Sequence changes in a nanobody designed against a Novosphingobium glyoxalase family protein

The target was a glyoxalase/bleomycin resistance/extradiol dioxygenase family protein from Novosphingobium.

Target sequence: MTVKGLDHVNIIAGDLDETARFYGDLLGLRRGETPGTAMGFKGAWLHDASGTPIIHLMAWNDDRHADLNRGSATGSIDHVALACEDFAGTLARCEALGVEHRVNDRKYGDLRQVFVRDPNNVMLELNFAGD

Starting nanobody (VHH), numbered sequentially along the chain: EVQLVESGGGLVQPGGSLRLSCTASGMIDEILIMGWYRQAPGNQRELAATISNSGYTNYADSVKGRFTISRDKNTVYLQMNSLKPEDTAVYYCHLLTLRSNLKVEEYWGQGTQVTVSS

Modelled complex:
């Protein structure tokens, strides 16, 4: 098997700045430039705590994305799961930011989950193991 | 030790204005969100307005268009215009910080009374 893991998820952002702010404010993902930024392409890379750009954002472009509905569902992808820490801190951020969320509290052993939608209707499953 | 110092409350007539301020001091690694919650007699504490480090603001529906939250470094302000008797409450400064171990810590002020009465 030559696959070593999931490298990243690429999200078409209806509003690039709003989307980057959502991930930064709620989940602490750090916004950085992409390789294409110097060439005028609008996007952002979102880095996890280890500095890995696990989410790539590309700005909506009317010509390039003409076959898509802006802010639409993700087709057959139901959700994106993220390994997280600090369950209580995440709930505090959801409440302070007015982010609608749903909680599964240790339905599967010690795993706690928080479900939120990003500004583009991407369902995020936030997993807190051993909190 | 983190401390929140509130000021600006008081007694005001309906239609009047007040400006609340709250300064966070002490060993603060990173401010994530500051804001104001309020508690009227006999009610639960409820969010009034918050502002994140990125500048995103969240307002309760009951105060939208009348209250404006802003922040300058470690100080958060709440400009309260067109005040109504139902705005009468104790207003609490709220702080979410990020500690060096990446854990969110929550702090509350002692509260400042706002009374809107004719």
């Amino acid at each position: 098997m030559t696959v070593k893991g999931l490298d990243h998820v690429n999200i078409i952002a209806g509003d690039l700045d709003e989307t980057a702010r959502f991930y930064g404010d709620l989940l602490g993902l750090r916004r950085g430039e992409t390789p294409g930024t110097a060439m005028g392409f609008k996007g952002a890379w979102l880095h996890d705590a280890s500095g890995t750009p696990i989410i790539h954002l590309m700005a909506w472009n009317d010509d390039r994305h003409a076959d898509l509905n802006r802010g639409s569902a993700t087709g057959s992808i139901d959700h994106v799961a993220l390994a997280c820490e600090d369950f209580a801190g995440t709930l505090a951020r959801c409440e302070a930011l007015g982010v609608e969320h749903r909680v599964n509290d240790r339905k599967y052993g010690d795993l706690r989950q928080v479900f939120v939608r990003d500004p583009n209707n991407v369902m995020l499953e936030l997993n807190f193991a051993g909190d | 030790e983190v401390q929140l110092v509130e000021s600006g409350g008081g007694l005001v007539q309906p239609g009047g204005s007040l400006r609340l301020s709250c300064t966070a001091s002490g060993m603060i690694d990173e401010i994530l969100i500051m804001g104001w919650y309020r508690q009227a007699p006999g009610n639960q504490r409820e969010l009034a307005a918050t502002i994140s480090n990125s500048g995103y603001t969240n307002y309760a529906d009951s105060v939208k268009g009348r209250f404006t939250i802003s922040r300058d470094k470690n100080t958060v302000y709440l400009q309260m215009n067109s005040l109504k008797p139902e705005d009468t409450a104790v207003y609490y400064c709220h702080l979410l910080t990020l500690r060096s171990n990446l854990k969110v810590e929550e702090y509350w002020g002692q509260g400042t009374q706002v009374t809107v009465s004719s």

All structures, and every gain, loss or lack of effect described here, were computed rather than measured.

1. K103T/V104Y, in CDR3, ranked far worse than the starting design, which remained the reference. Binder V104 had rested against target G89 and hydrogen-bonded through its backbone to target D86, whereas K103 only grazed D86. The variant could not be placed reliably on the target. Tyrosine may have been too bulky, although the changes were not separated.

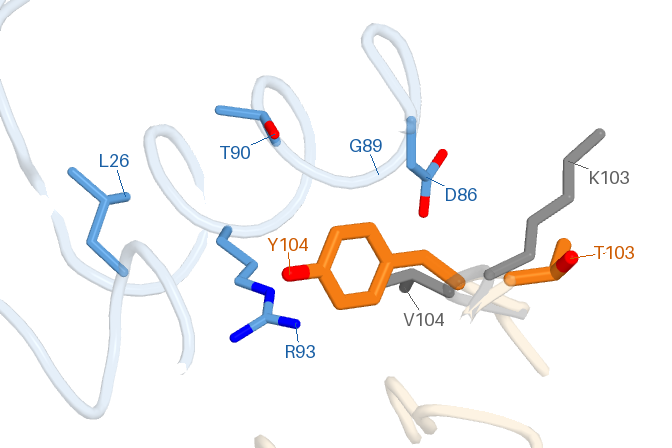
V104Y/K103T laid onto the reference pose near target L26, D86, G89, T90 and R93, with old side chains gray, new ones orange and target residues blue. Here and below, any dashes link polar atoms that lie close in one sampled model; the text counts only contacts that most of the models share.

2. N58W, in CDR2, ranked far worse and was dropped. The asparagine had hydrogen-bonded to the backbone of target A96 and lain against target L97. With tryptophan, no dependable binding mode emerged, suggesting that its double ring did not fit at this helix end.

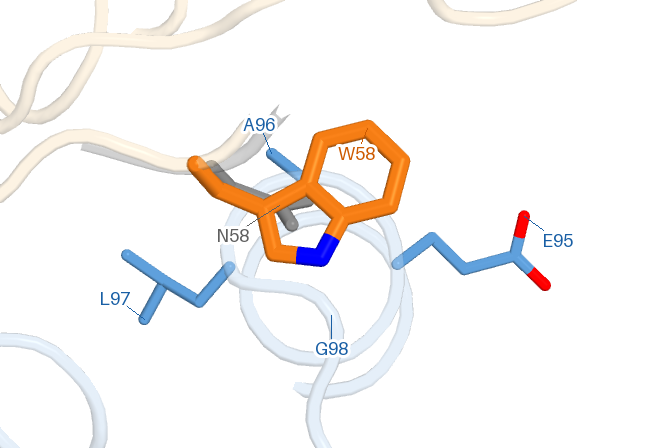
N58W overlaid on the reference pose beside target E95, A96, L97 and G98.

3. With S52D, in CDR2, the design ranked much worse than the reference. Binder S52 had hydrogen-bonded to target D25. Aspartate would bring like charges together there, a likely reason that the modelled complex became uncertain.

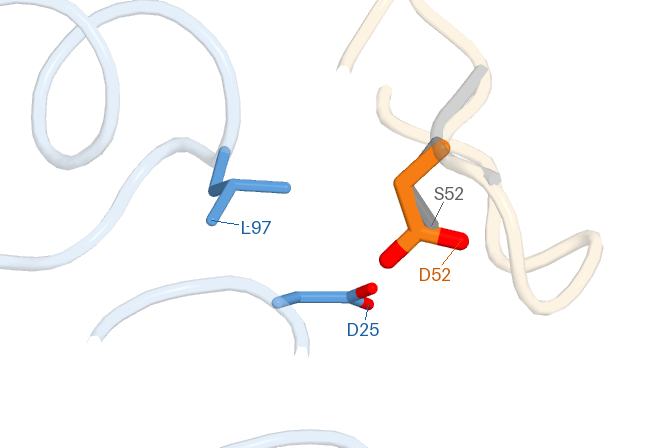
S52D superimposed on the reference pose, with target D25 and L97.

4. K103R/V104Y ranked far worse, leaving the reference unchanged. No credible arrangement replaced the one in which binder V104 met target D86 and G89. Since arginine preserved the positive charge at binder position 103, the tyrosine shared with design 1 was the likelier cause.

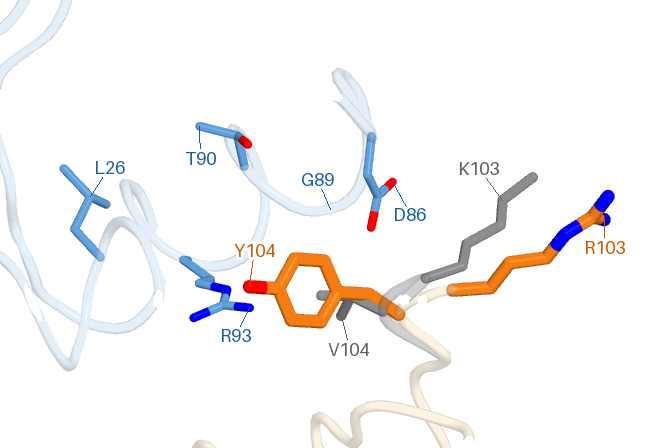
V104Y/K103R laid onto the reference pose among target L26, D86, G89, T90 and R93.

5. T57K/N58F/V104T ranked better and became the reference. Binder T104 kept the valine's contacts and added hydrogen bonds to target D86 and R93, as suits a similarly sized side chain bearing a hydroxyl. Binder F58 gave up the bond to the target A96 backbone but lay against L97 and G98, apparently fitting where tryptophan had not. Binder L96 gained contact with target R93, while position 57 had no persistent partner before or after. No single change could be credited.

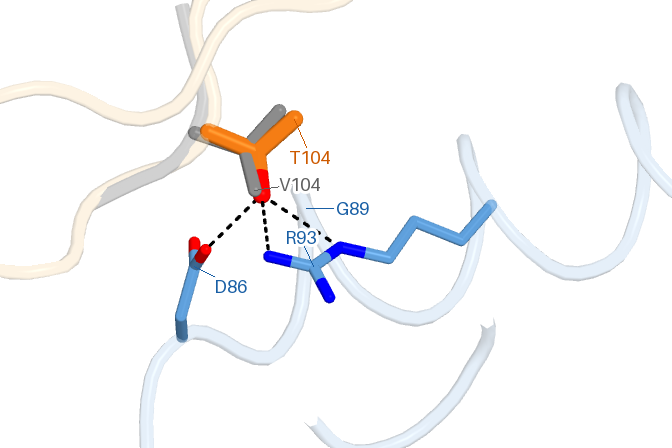
V104T with target D86, G89 and R93.

6. T50V, in CDR2, ranked far worse than the new reference and was discarded. Binder T50 had both touched target A96 and hydrogen-bonded to its backbone; the variant had no reliable placement. Valine has nearly the same shape without the hydroxyl, so that bond was probably important.

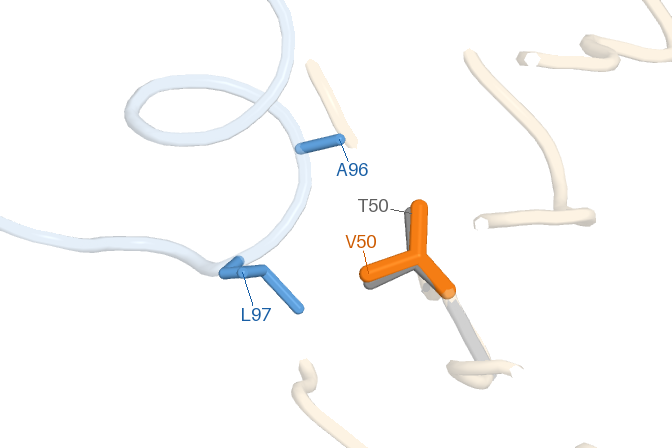
T50V overlaid on the reference pose next to target A96 and L97.

7. L32F/S52G, spanning CDR1 and CDR2, ranked better and was carried forward. Binder F32 packed against target R93, which leucine had only brushed. Glycine removed the serine's bond to target D25, but the backbones of binder N53, S54 and G55 now bonded to that aspartate, perhaps through added loop flexibility. Binder L47 lost contact with target A96, and T104 lost its backbone bond to target D86 and its packing against G89. This comparison alone did not show which change helped.

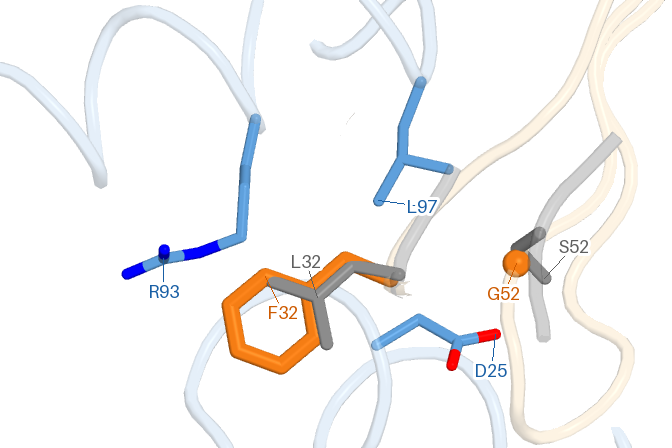
S52G/L32F with target D25, R93 and L97.

8. The pair I33L/S54G ranked much worse and was not kept. Binder I33 had contacted target R93, A96 and L97, and leucine lost A96. Binder G54 retained the backbone bond to target D25 but lacked the serine's side-chain bond to it and its packing against R21. Either change could have caused the decline.

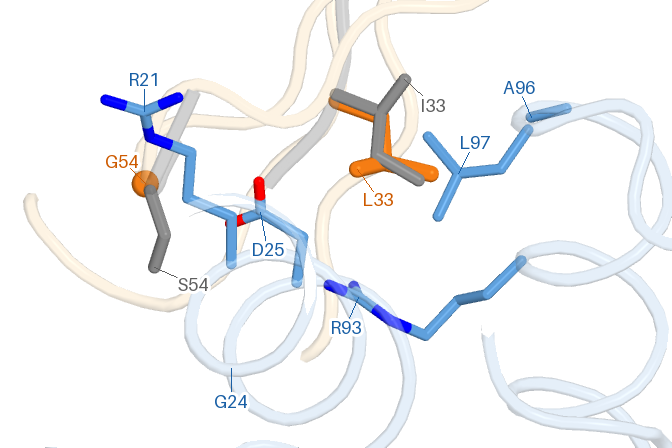
I33L/S54G with target R21, G24, D25, R93, A96 and L97.

9. I33F, in CDR1, ranked far worse, so isoleucine stayed. Its packing against target R93, A96 and L97 gave way to a complex that could not be modelled with confidence. Together with design 8, this suggested that the helix surface suited isoleucine's particular shape, with hydrophobicity alone being insufficient.

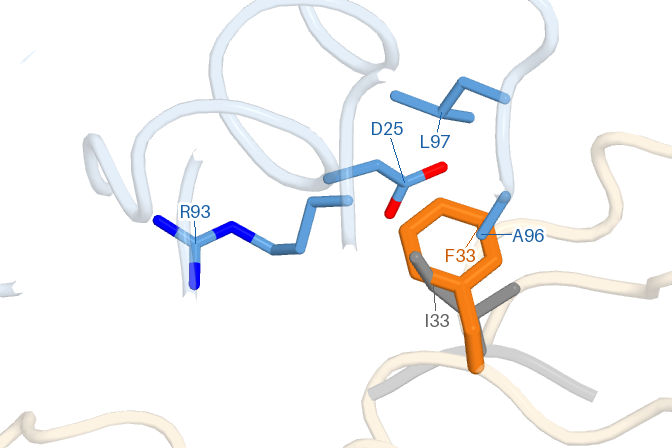
I33F with target D25, R93, A96 and L97.

10. F58D gave a design that ranked far worse than the reference. The binder's ring had covered target L97 and G98, and no trustworthy pose was found with aspartate. Neutral asparagine had been tolerated here, so the cost of placing a charge against a nonpolar patch was a plausible explanation.

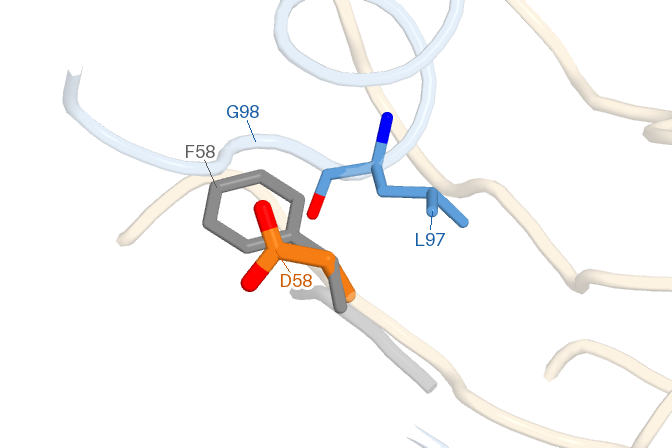
F58D with target L97 and G98.

11. F32Y/L96F ranked much worse and was set aside. Both original binder residues had packed against target R93. Y32 made no lasting target contact, while F96 kept target A92 but exchanged R93 for A96. Reduced packing around the arginine may have been responsible, though neither change was tested alone.

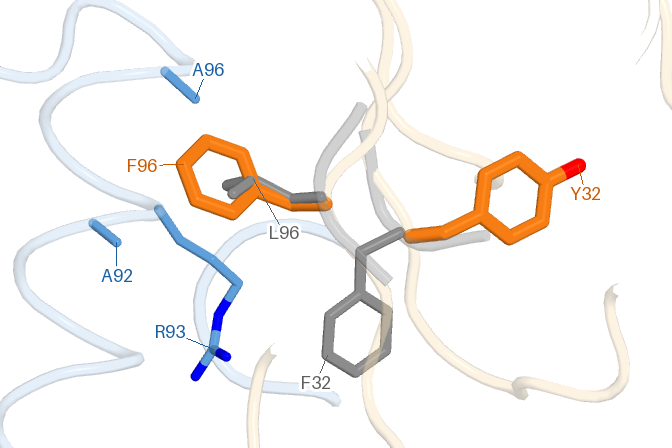
L96F/F32Y with target A92, R93 and A96.

12. With G52H, the design ranked far worse, and the reference stood. The glycine had only lightly touched target D25 and L97, yet histidine left the binder without a convincing placement. Its ring probably crowded the space where CDR2 approached D25.

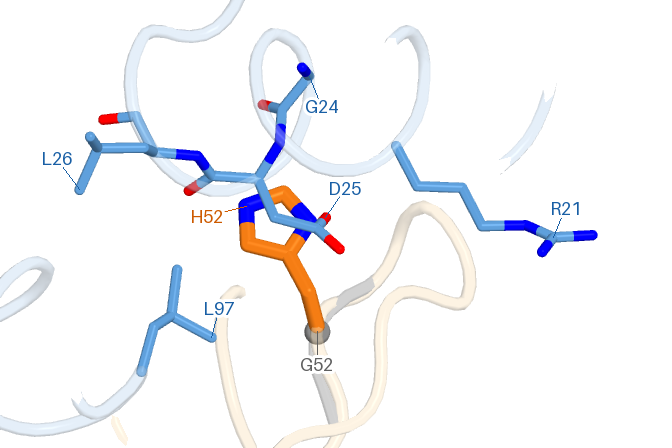
G52H superimposed on the reference pose near target R21, G24, D25, L26 and L97.

13. T104E ranked far worse and was not adopted. In this reference, binder T104 only skimmed target D86 and G89, whereas glutamate packed against G89 and A92. The added packing did not explain the result; repulsion from target D86 was one possibility.

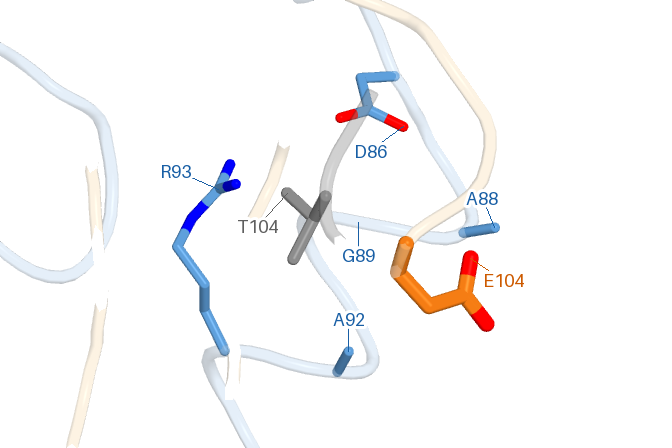
T104E with target D86, A88, G89, A92 and R93.

14. G52S, a return to the starting residue, ranked better and became the reference. Serine hydrogen-bonded to and packed against target D25, replacing the backbone bonds from binder residues 53 to 55. Binder I31, L47 and L98 gained contact with target G28, A96 and R93, respectively. This design differed from design 5 only by L32F, implying that phenylalanine, rather than glycine, had supplied the gain in design 7.

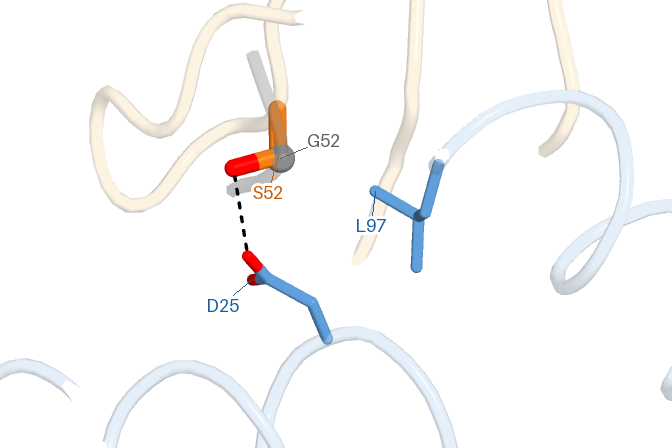
G52S with target D25 and L97.

15. S52T/T104D ranked far worse and was not retained. In the reference, binder S52 bonded to target D25, and binder T104 again bonded to target D86 and R93 while resting on G89. The variant's position on the target was unresolved. An extra methyl group at position 52 may have crowded the loop, or aspartate may have been repelled by D86, as proposed for glutamate.

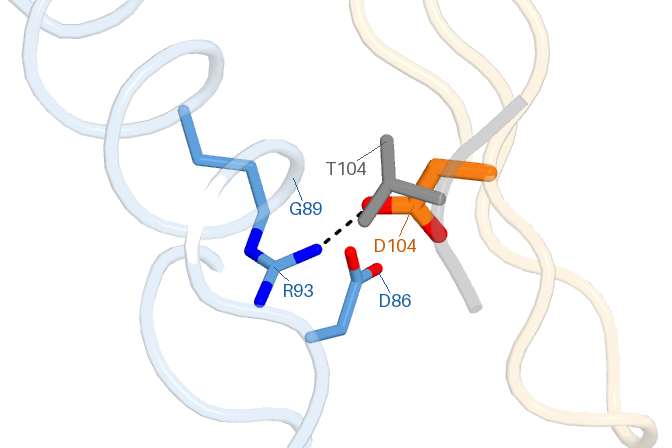
T104D laid onto the reference pose beside target D86, G89 and R93.

Design 14 was the best overall. It carried L32F/T57K/N58F/V104T, ranked far better than the start and had a confidently predicted interface.

Final sequence: EVQLVESGGGLVQPGGSLRLSCTASGMIDEIFIMGWYRQAPGNQRELAATISNSGYKFYADSVKGRFTISRDKNTVYLQMNSLKPEDTAVYYCHLLTLRSNLKTEEYWGQGTQVTVSS

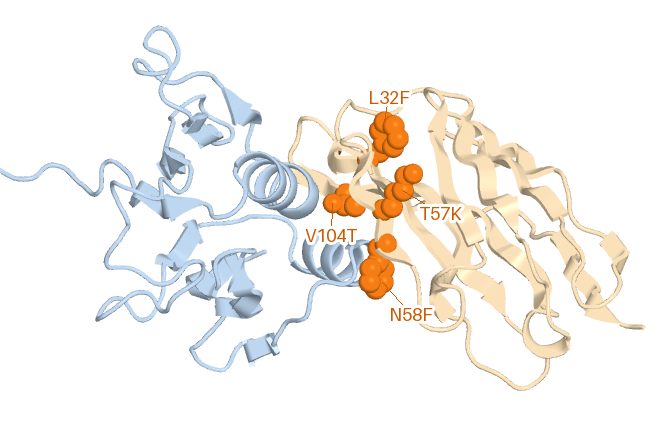
The whole final complex, with the target pale blue, the binder pale orange and side chains that differ from the start shown as orange spheres.

The predictions favored a binder that covered the target helix at A92, R93, A96 and L97 with closely fitting nonpolar side chains. Binder I33, L47, Y56, F58, L96 and L98 supplied this surface, while T50 and Y56 hydrogen-bonded to the target backbone at the helix end. Phenylalanine was also favored at binder position 32, although it was not among the final contacts. On either side, the models preferred small hydroxyl-bearing residues: binder S52 and S54 facing target D25, and binder T104 facing target D86 and R93.

For predicted binding, the changes to avoid were acidic residues at binder positions 52, 58 and 104, loss of the hydroxyl at 50, and oversized rings, namely phenylalanine at 33, histidine at 52, tryptophan at 58 and probably tyrosine at 104.